Mutating a minibinder against a putative alkaline shock protein

The target was a putative alkaline shock protein from Candidatus Arthromitus, or possibly one domain of it: MLHVKTSSGNVYYSEELIKNIVTLATMECNAVVGLANRNFREDNNNLSSGVKINLTEDKSKLNIHVFVIIKYGIKISIIANDIIHLIKDSIERFLELYINSIVVNVRGIRYEN

The starting design was a 63-residue minibinder: QTISYDGENFAWEVTPSEGYYLLDLRATMLDDPNNEVTLTEIIPKEAEEAIDEIIEAFIEDFQ

Predicted starting complex, target first:
């Protein structure tokens, strides 16, 4: 459970819910082939979704790290900008939860038919 | 270690290891500097000369 401090008080979110929203938003980007697990040997943790989240020190905003495999031939900045906007729209529009940072980690570039 | 390129939006770090270098590349998004793109490359020691080319290509491809 993430314990978020909001203007309306304390709110608790399931980490898995937030990670699923981020995953679905990221996959809406046409240039994304898929999410890559950061490490298949992440110890004691089977949440190998290619998404990591934590809160800012004051627990008011969310930090997000996504690990992606992208298509060859598209500028990385364009892809990253699309991913970031899709994630922001999905989280901030529907939840009382604000984003501090999004880091897009490119783990692979693939040629797709 | 961190080395900044004179564009303010880019940073990279070269970490030596056994027989290779880890090249970590980082770029800050222009519309929100809290947002970043990262890329990690594993560079064989024999290809050390290519590190500068890879950094320059990342910066060029990003812009």
């Amino acid at each position: 459970m993430l314990h978020v401090k909001t203007s309306s008080g304390n709110v608790y979110y399931s980490e898995e819910l937030i990670k699923n929203i981020v995953t679905l938003a990221t996959m809406e980007c046409n240039a994304v082939v898929g999410l890559a697990n950061r490490n298949f040997r992440e110890d004691n943790n089977n949440l190998s979704s290619g998404v990591k989240i934590n809160l800012t020190e004051d627990k008011s905003k969310l930090n997000i790290h996504v690990f992606v495999i992208i298509k060859y031939g598209i500028k990385i900045s364009i892809i990253a900008n699309d991913i970031i906007h899709l994630i922001k729209d999905s989280i901030e529009r529907f939840l009382e939860l604000y984003i501090n940072s999004i880091v897009v980690n490119v783990r692979g570039i693939r040629y797709e038919n | 270690q961190t080395i900044s390129y004179d564009g303010e939006n880019f940073a990279w770090e070269v970490t030596p290891s056994e027989g290779y270098y880890l090249l970590d590349l980082r770029a800050t998004m222009l519309d929100d500097p809290n947002n970043e793109v990262t890329l990690t490359e594993i560079i064989p020691k024999e290809a050390e000369e290519a590190i500068d080319e890879i950094i320059e290509a990342f910066i060029e491809d990003f812009q």

The site combined a target helix, bearing Ala80, Asn81, Ile84 and His85, with a target strand running through Ile102, Val104 and Val106. The binder's fourth strand paired with that strand through backbone hydrogen bonds. All structures and outcomes here were computed, and none was tested at the bench. Each mutant was built on the best binder so far, called the parent.

With N35Q and L39F present, the binder's hold was predicted to loosen. In the parent's fourth strand, Asn35 lay against target Ile84 and hydrogen-bonded to the Ile102 backbone, while Leu39 rested on target Val106. The mutant could not be placed reliably. Either larger side chain may have crowded the strand pairing.

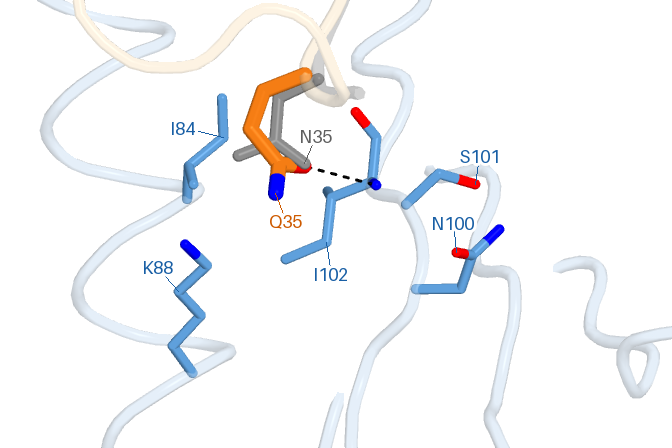
N35Q near target Ile84 and Ile102, with the old side chain gray, the new one orange and target residues blue. The close-ups each come from a single predicted structure, whose polar contacts are dashed; the text follows the consensus of the predictions, so the two can differ.

Versus the parent, D31E with N34Y and D61A bound worse in the prediction. Binder Asp31 had hydrogen-bonded to target His85, Asn34 had bonded to the target's Asn100 backbone, and helix residue Asp61 had grazed target Lys75 through Ser77. No dependable complex emerged to show which change mattered.

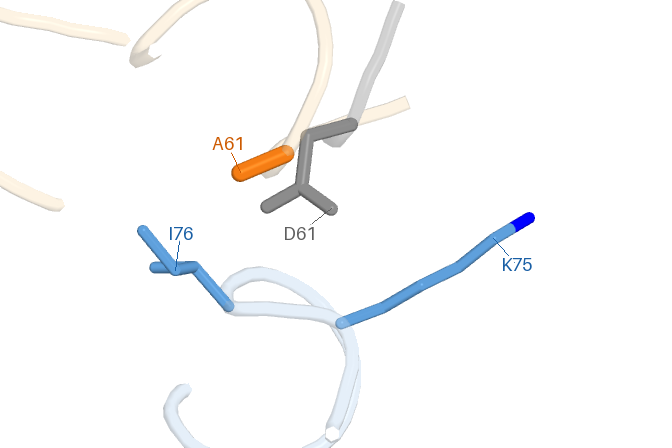
D61A beside target Lys75 and Ile76.

The Q1G, D31E mutant was expected to bind more tightly, and became the parent. Binder position 1 had no lasting target contact either way, while Glu31 kept the loop's hydrogen bond to target His85. Binder Met29 gained contact with target Ser77, and Val37 and Asp61 with target Ile76. Glutamate's extra reach may have let the binder settle differently, though neither mutation was tried alone.

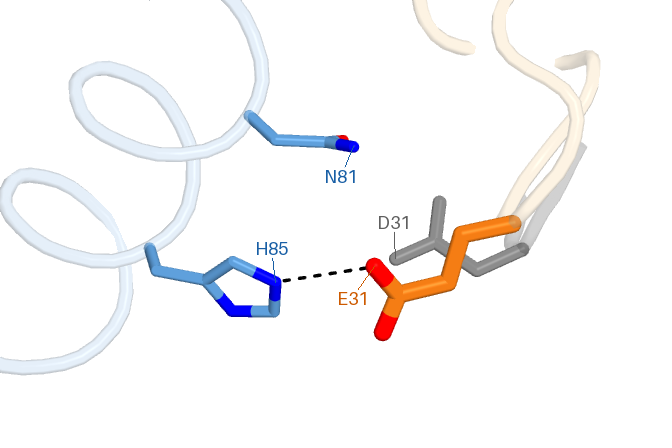
D31E with target Asn81 and His85.

The D32E, F62Y mutant was judged likely to bind far less avidly. Binder Asp32, in a loop, had no stable partner in this parent, but Phe62 on the helix nestled against target Ile76 and Ser77. Burying tyrosine's hydroxyl there could have been costly, although without a trustworthy model that remained a guess.

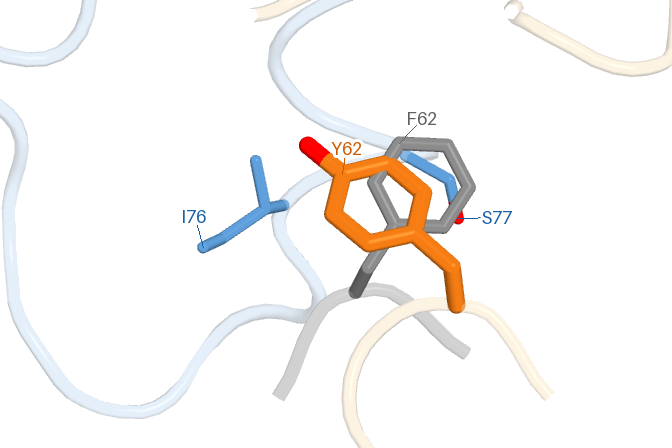
F62Y laid onto the parent's pose, with target Ile76 and Ser77.

With E53S included, predicted binding tracked the parent closely. Neither glutamate nor serine at this position on the binder's helix engaged the target, so the charge seemed dispensable. The parent stayed.

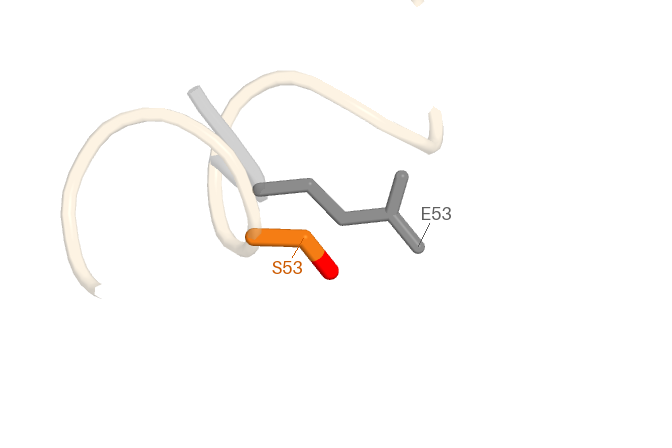
E53S, with no target residue close enough to draw.

With M29S, the modelled hold loosened greatly. Binder Met29, on the third strand, had spread across target Ser77, Ala80, Asn81 and Ile84, and the serine version found no convincing placement. This single change suggested that the target helix needed a long, nonpolar side chain to cover it, something small, polar serine could not do.

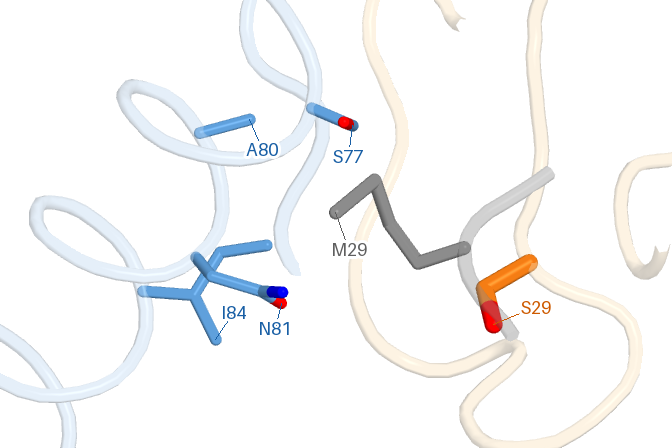
M29S laid onto the parent's pose, with target Ser77, Ala80, Asn81 and Ile84.

Versus the parent, N35W with V37M and Q63Y was computed to bind far worse. Binder Asn35 had contacted target Ile84 and Ile102, Val37 had leaned on target Ile76, and the terminal Gln63 had bonded through its backbone to target Lys75. The mutant's position was uncertain. Extra bulk between the binder's strand and the target helix was a plausible cause.

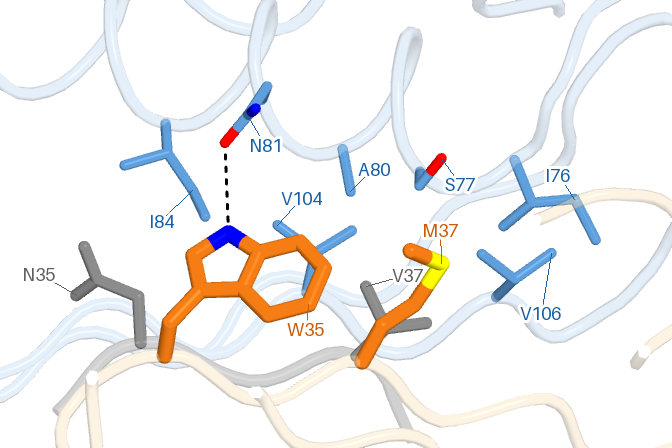
N35W and V37M among target Ile76, Ala80, Ile84, Val104 and Val106.

The T28K mutant was expected to bind more tightly, and was carried forward. Neither residue at this spot on the binder's third strand made lasting target contact, so the effect looked indirect. Binder Val37 shifted from target Ile76 to Ala80, Met29 left target Ser77, and Asp61 picked up target Lys75 while changing how it bonded to Ile76. Those shifts did not clearly explain the gain.

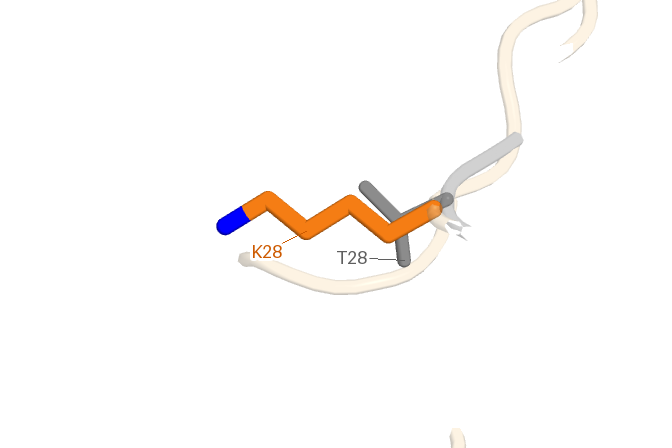
T28K, with no target residue within drawing range.

The T40A, E53S, Q63R mutant was predicted to bind more avidly, and became the new parent. On the binder's fourth strand, Thr40 had only brushed target Val106 and Arg107, whereas Ala40 formed a backbone hydrogen bond with Val106 and sat against Arg107. Binder position 53 still touched nothing, and position 63 still just grazed target Lys75. A smaller side chain perhaps let the strands close further, though T40A was not isolated.

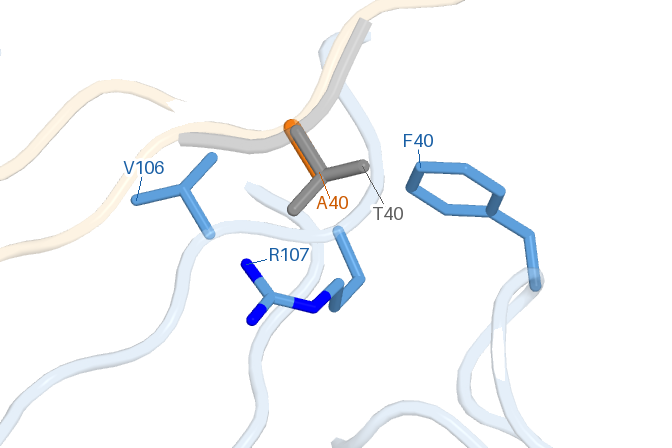
T40A with target Phe40, Val106 and Arg107.

With A40T, E41Q and I42E included, the binder was modelled to underperform the parent badly. Binder Thr40 kept the backbone bond to target Val106 but traded Arg107 for target Phe40. Further along the strand, Gln41 lost a faint contact with target Ile109, and Glu42 pressed against that same phenylalanine, which isoleucine had only skimmed. A carboxylate against an aromatic face may have added to the loss.

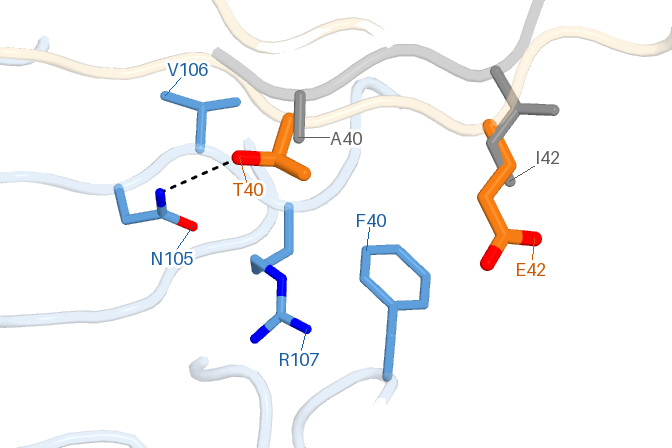
A40T and I42E near target Phe40, Val106 and Arg107.

With A11G and A40T, the predicted hold loosened sharply. Binder Thr40 lost the backbone bond to target Val106 and hardly reached Arg107. Position 11, on the binder's second strand, stayed clear of the target, but glycine tends to destabilize sheets, so both mutations could have contributed.

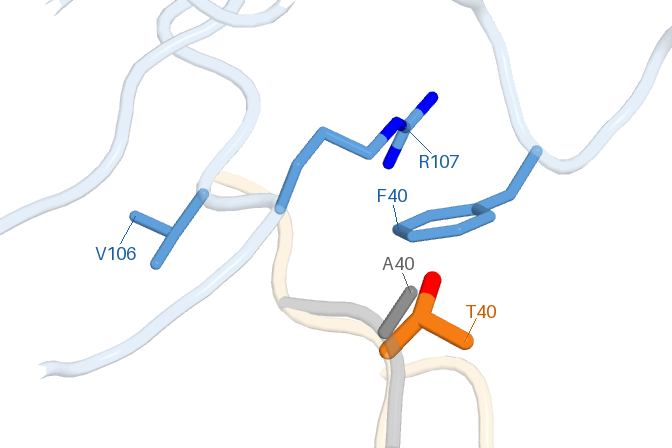
A40T alongside target Phe40, Val106 and Arg107.

Versus the parent, N34P with N35G and T38V bound far worse in the model. Binder Pro34 swapped a hydrogen bond to target Asn100 for a backbone bond with Ile102, and Gly35 gave up most contact with target Ile84 and Ile102. Binder Val38 kept the strand pairing but lacked the hydroxyl with which threonine could bond to target Asn105 and Arg107. Binder Ala40 also lost its backbone bond. New loop contacts with target Lys88 apparently did not compensate.

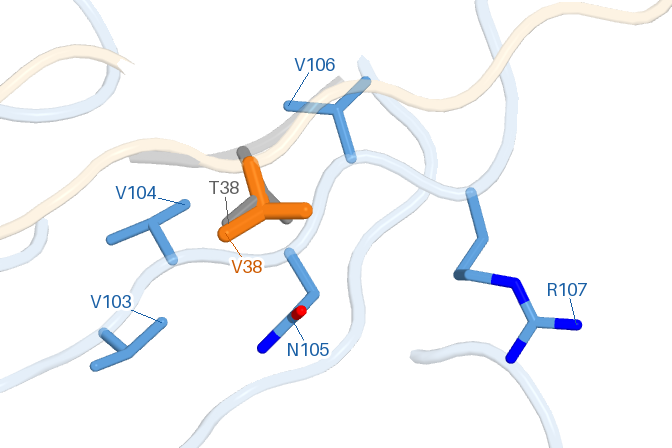
T38V against target Val103 through Arg107.

The E13K, A40T mutant was expected to bind less tightly. Binder Thr40 scarcely met target Val106, losing both the backbone bond and the Arg107 contact. Position 13, on the binder's second strand, made no steady approach to the target with either charge, leaving the visible damage at position 40.

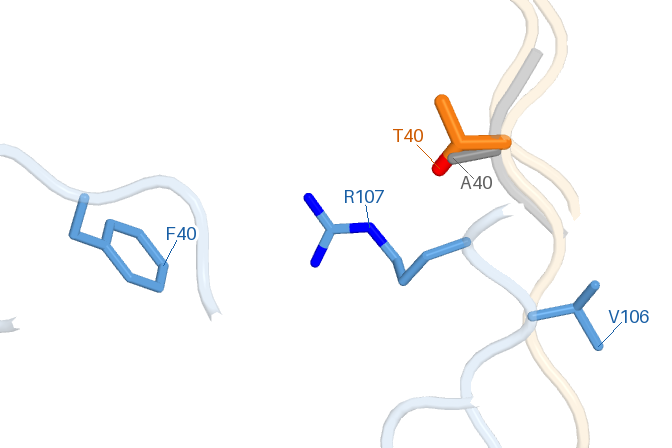
A40T in the vicinity of target Phe40, Val106 and Arg107.

E13K alone was judged likely to bind far less avidly, and gave no reliable complex. Binder Glu13 had no lasting target partner, so contacts did not explain this. The charge reversal may have disturbed the binder's own sheet, yet the milder loss alongside A40T made that uncertain. It also meant threonine could not simply be blamed for the previous result.

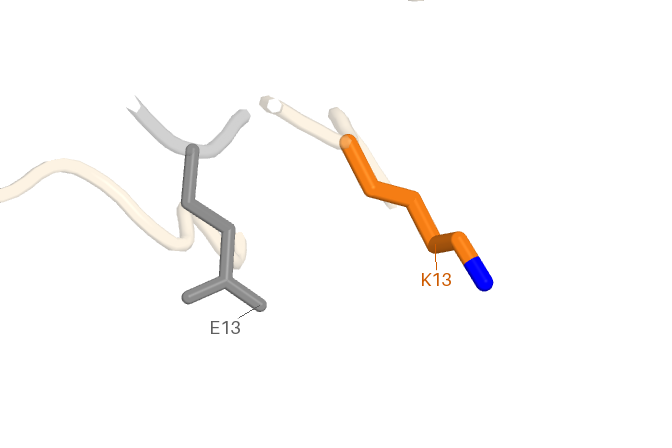
E13K laid onto the parent's pose, with no target residue near enough to show.

With D24E, N34A and L39H included, the binder was predicted to underperform the parent. On the binder's third strand, Glu24 lost aspartate's salt bridge to target Arg41, and Ala34 lost the loop's bond to target Asn100. Binder His39 stayed against target Val106 and hydrogen-bonded to its backbone, but Ala40's bond there vanished, as did Val37's contact with target Ala80. Polar histidine may have suited that greasy spot less well than leucine.

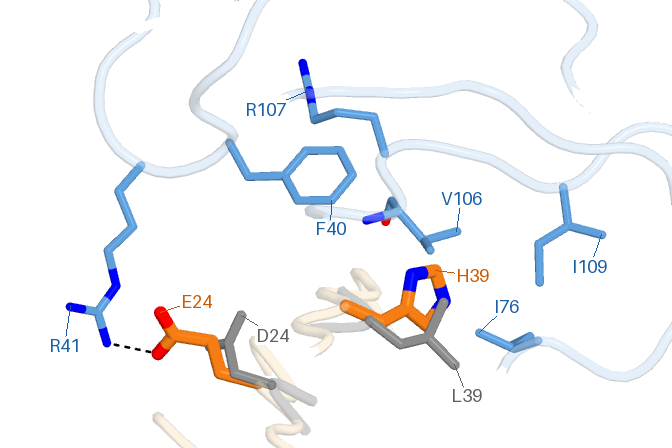
L39H and D24E with target Phe40, Arg41, Ile76 and Val106.

With I3T and A40T, the computed hold loosened. Binder Thr40 again leaned on target Phe40, this time losing both Val106 and Arg107, and Met29 slipped off target Ile84. Position 3 lay outside the interface, though removing isoleucine might have affected the binder's fold. Threonine's branched side chain again seemed to fit less well than alanine's methyl.

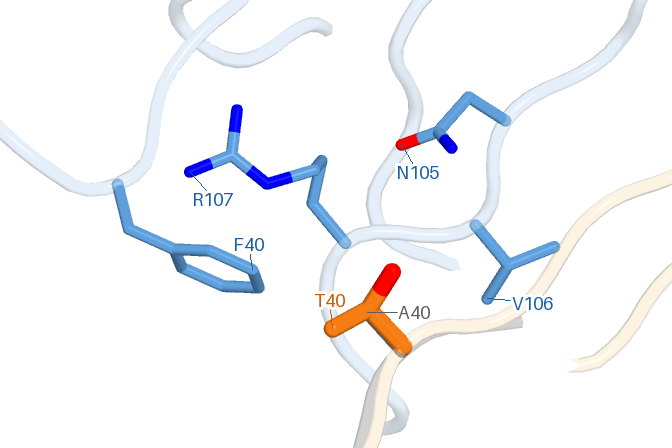
A40T amid target Phe40, Asn105, Val106 and Arg107.

Versus the parent, N34Q with E36Y and F62M was predicted to bind far worse. Binder Gln34 lost the bond to target Asn100. Tyr36 preserved the strand pairing and the contact with target Val103, and Met62 still met target Ser77. However, binder Asp61 lost hydrogen bonds to target Lys75 and Ser77, and Val37 left target Ala80, suggesting that both ends of the interface had weakened.

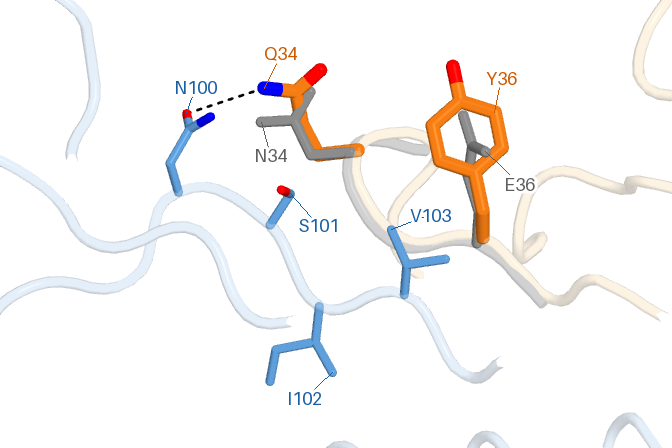
E36Y and N34Q along target Asn100 through Val103.

The D24E mutant was expected to bind about as well as the parent, which was kept. The salt bridge to target Arg41 disappeared at no evident cost, as often happens with exposed charge pairs. That pointed to N34A or L39H as the likelier trouble in the earlier triple mutant.

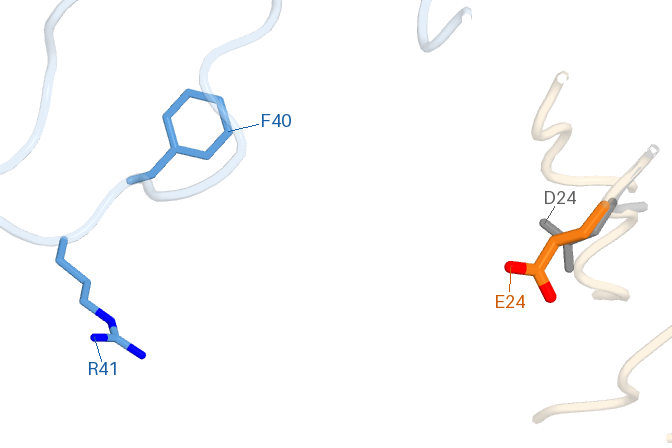
D24E next to target Phe40 and Arg41.

The E36L, R63Q mutant was judged likely to bind far less avidly. Binder Glu36 had paired with target Ile102 and Val104 and lain over Val103, while Arg63 only skimmed target Lys75. No credible placement was found. Since glutamine had served at position 63 in earlier parents, suspicion fell on leucine, without proof.

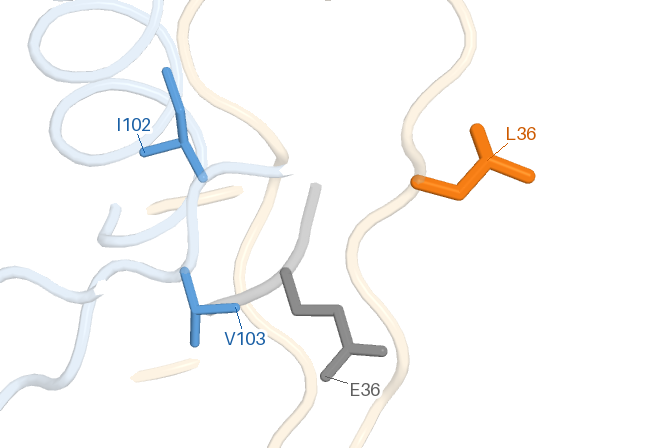
E36L laid onto the parent's pose, with target Ile102 and Val103.

The best design carried Q1G, T28K, D31E, T40A, E53S and Q63R. It had a confidently modelled interface and was predicted to bind far better than the start: GTISYDGENFAWEVTPSEGYYLLDLRAKMLEDPNNEVTLAEIIPKEAEEAIDSIIEAFIEDFR

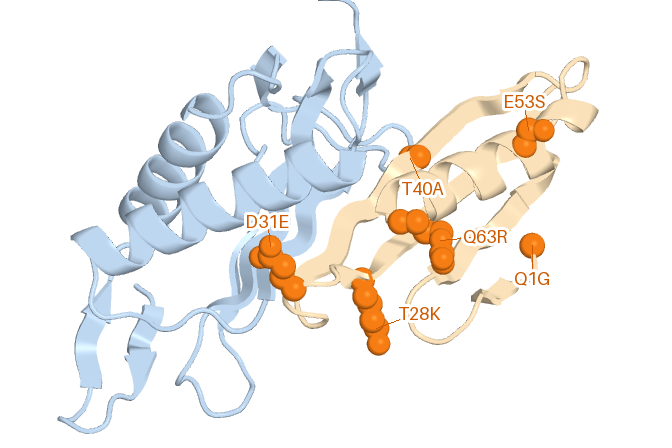
The whole final complex, with the target pale blue, the binder pale orange and side chains that differ from the start as orange spheres.

Overall, the predictions favored a binder strand paired with target Ile102, Val104 and Val106 through the backbones of binder positions 36, 38 and 40. Along it they preferred Asn35 against target Ile84, glutamate at 36, compact nonpolar Val37 and Leu39, threonine at 38 to hydrogen-bond with target Asn105 and Arg107, and small alanine at 40. Binder Asn34 secured one end at the target's Asn100 backbone. Most of these preferences came from combined mutations and remained tentative.

On the target helix, the clearest predicted need was a long nonpolar side chain, binder Met29, over Ala80, Asn81 and Ile84. Binder Glu31 hydrogen-bonded to target Asn81 and His85, while Asp61 and Phe62 supplied polar and nonpolar contact around target Lys75 through Ser77. Away from the interface, lysine was favored at binder position 28, whereas the Asp24 salt bridge and the charge at 53 seemed optional. The predictions argued against a small polar residue at 29, lysine at 13, and extra bulk or glycine along the pairing strand.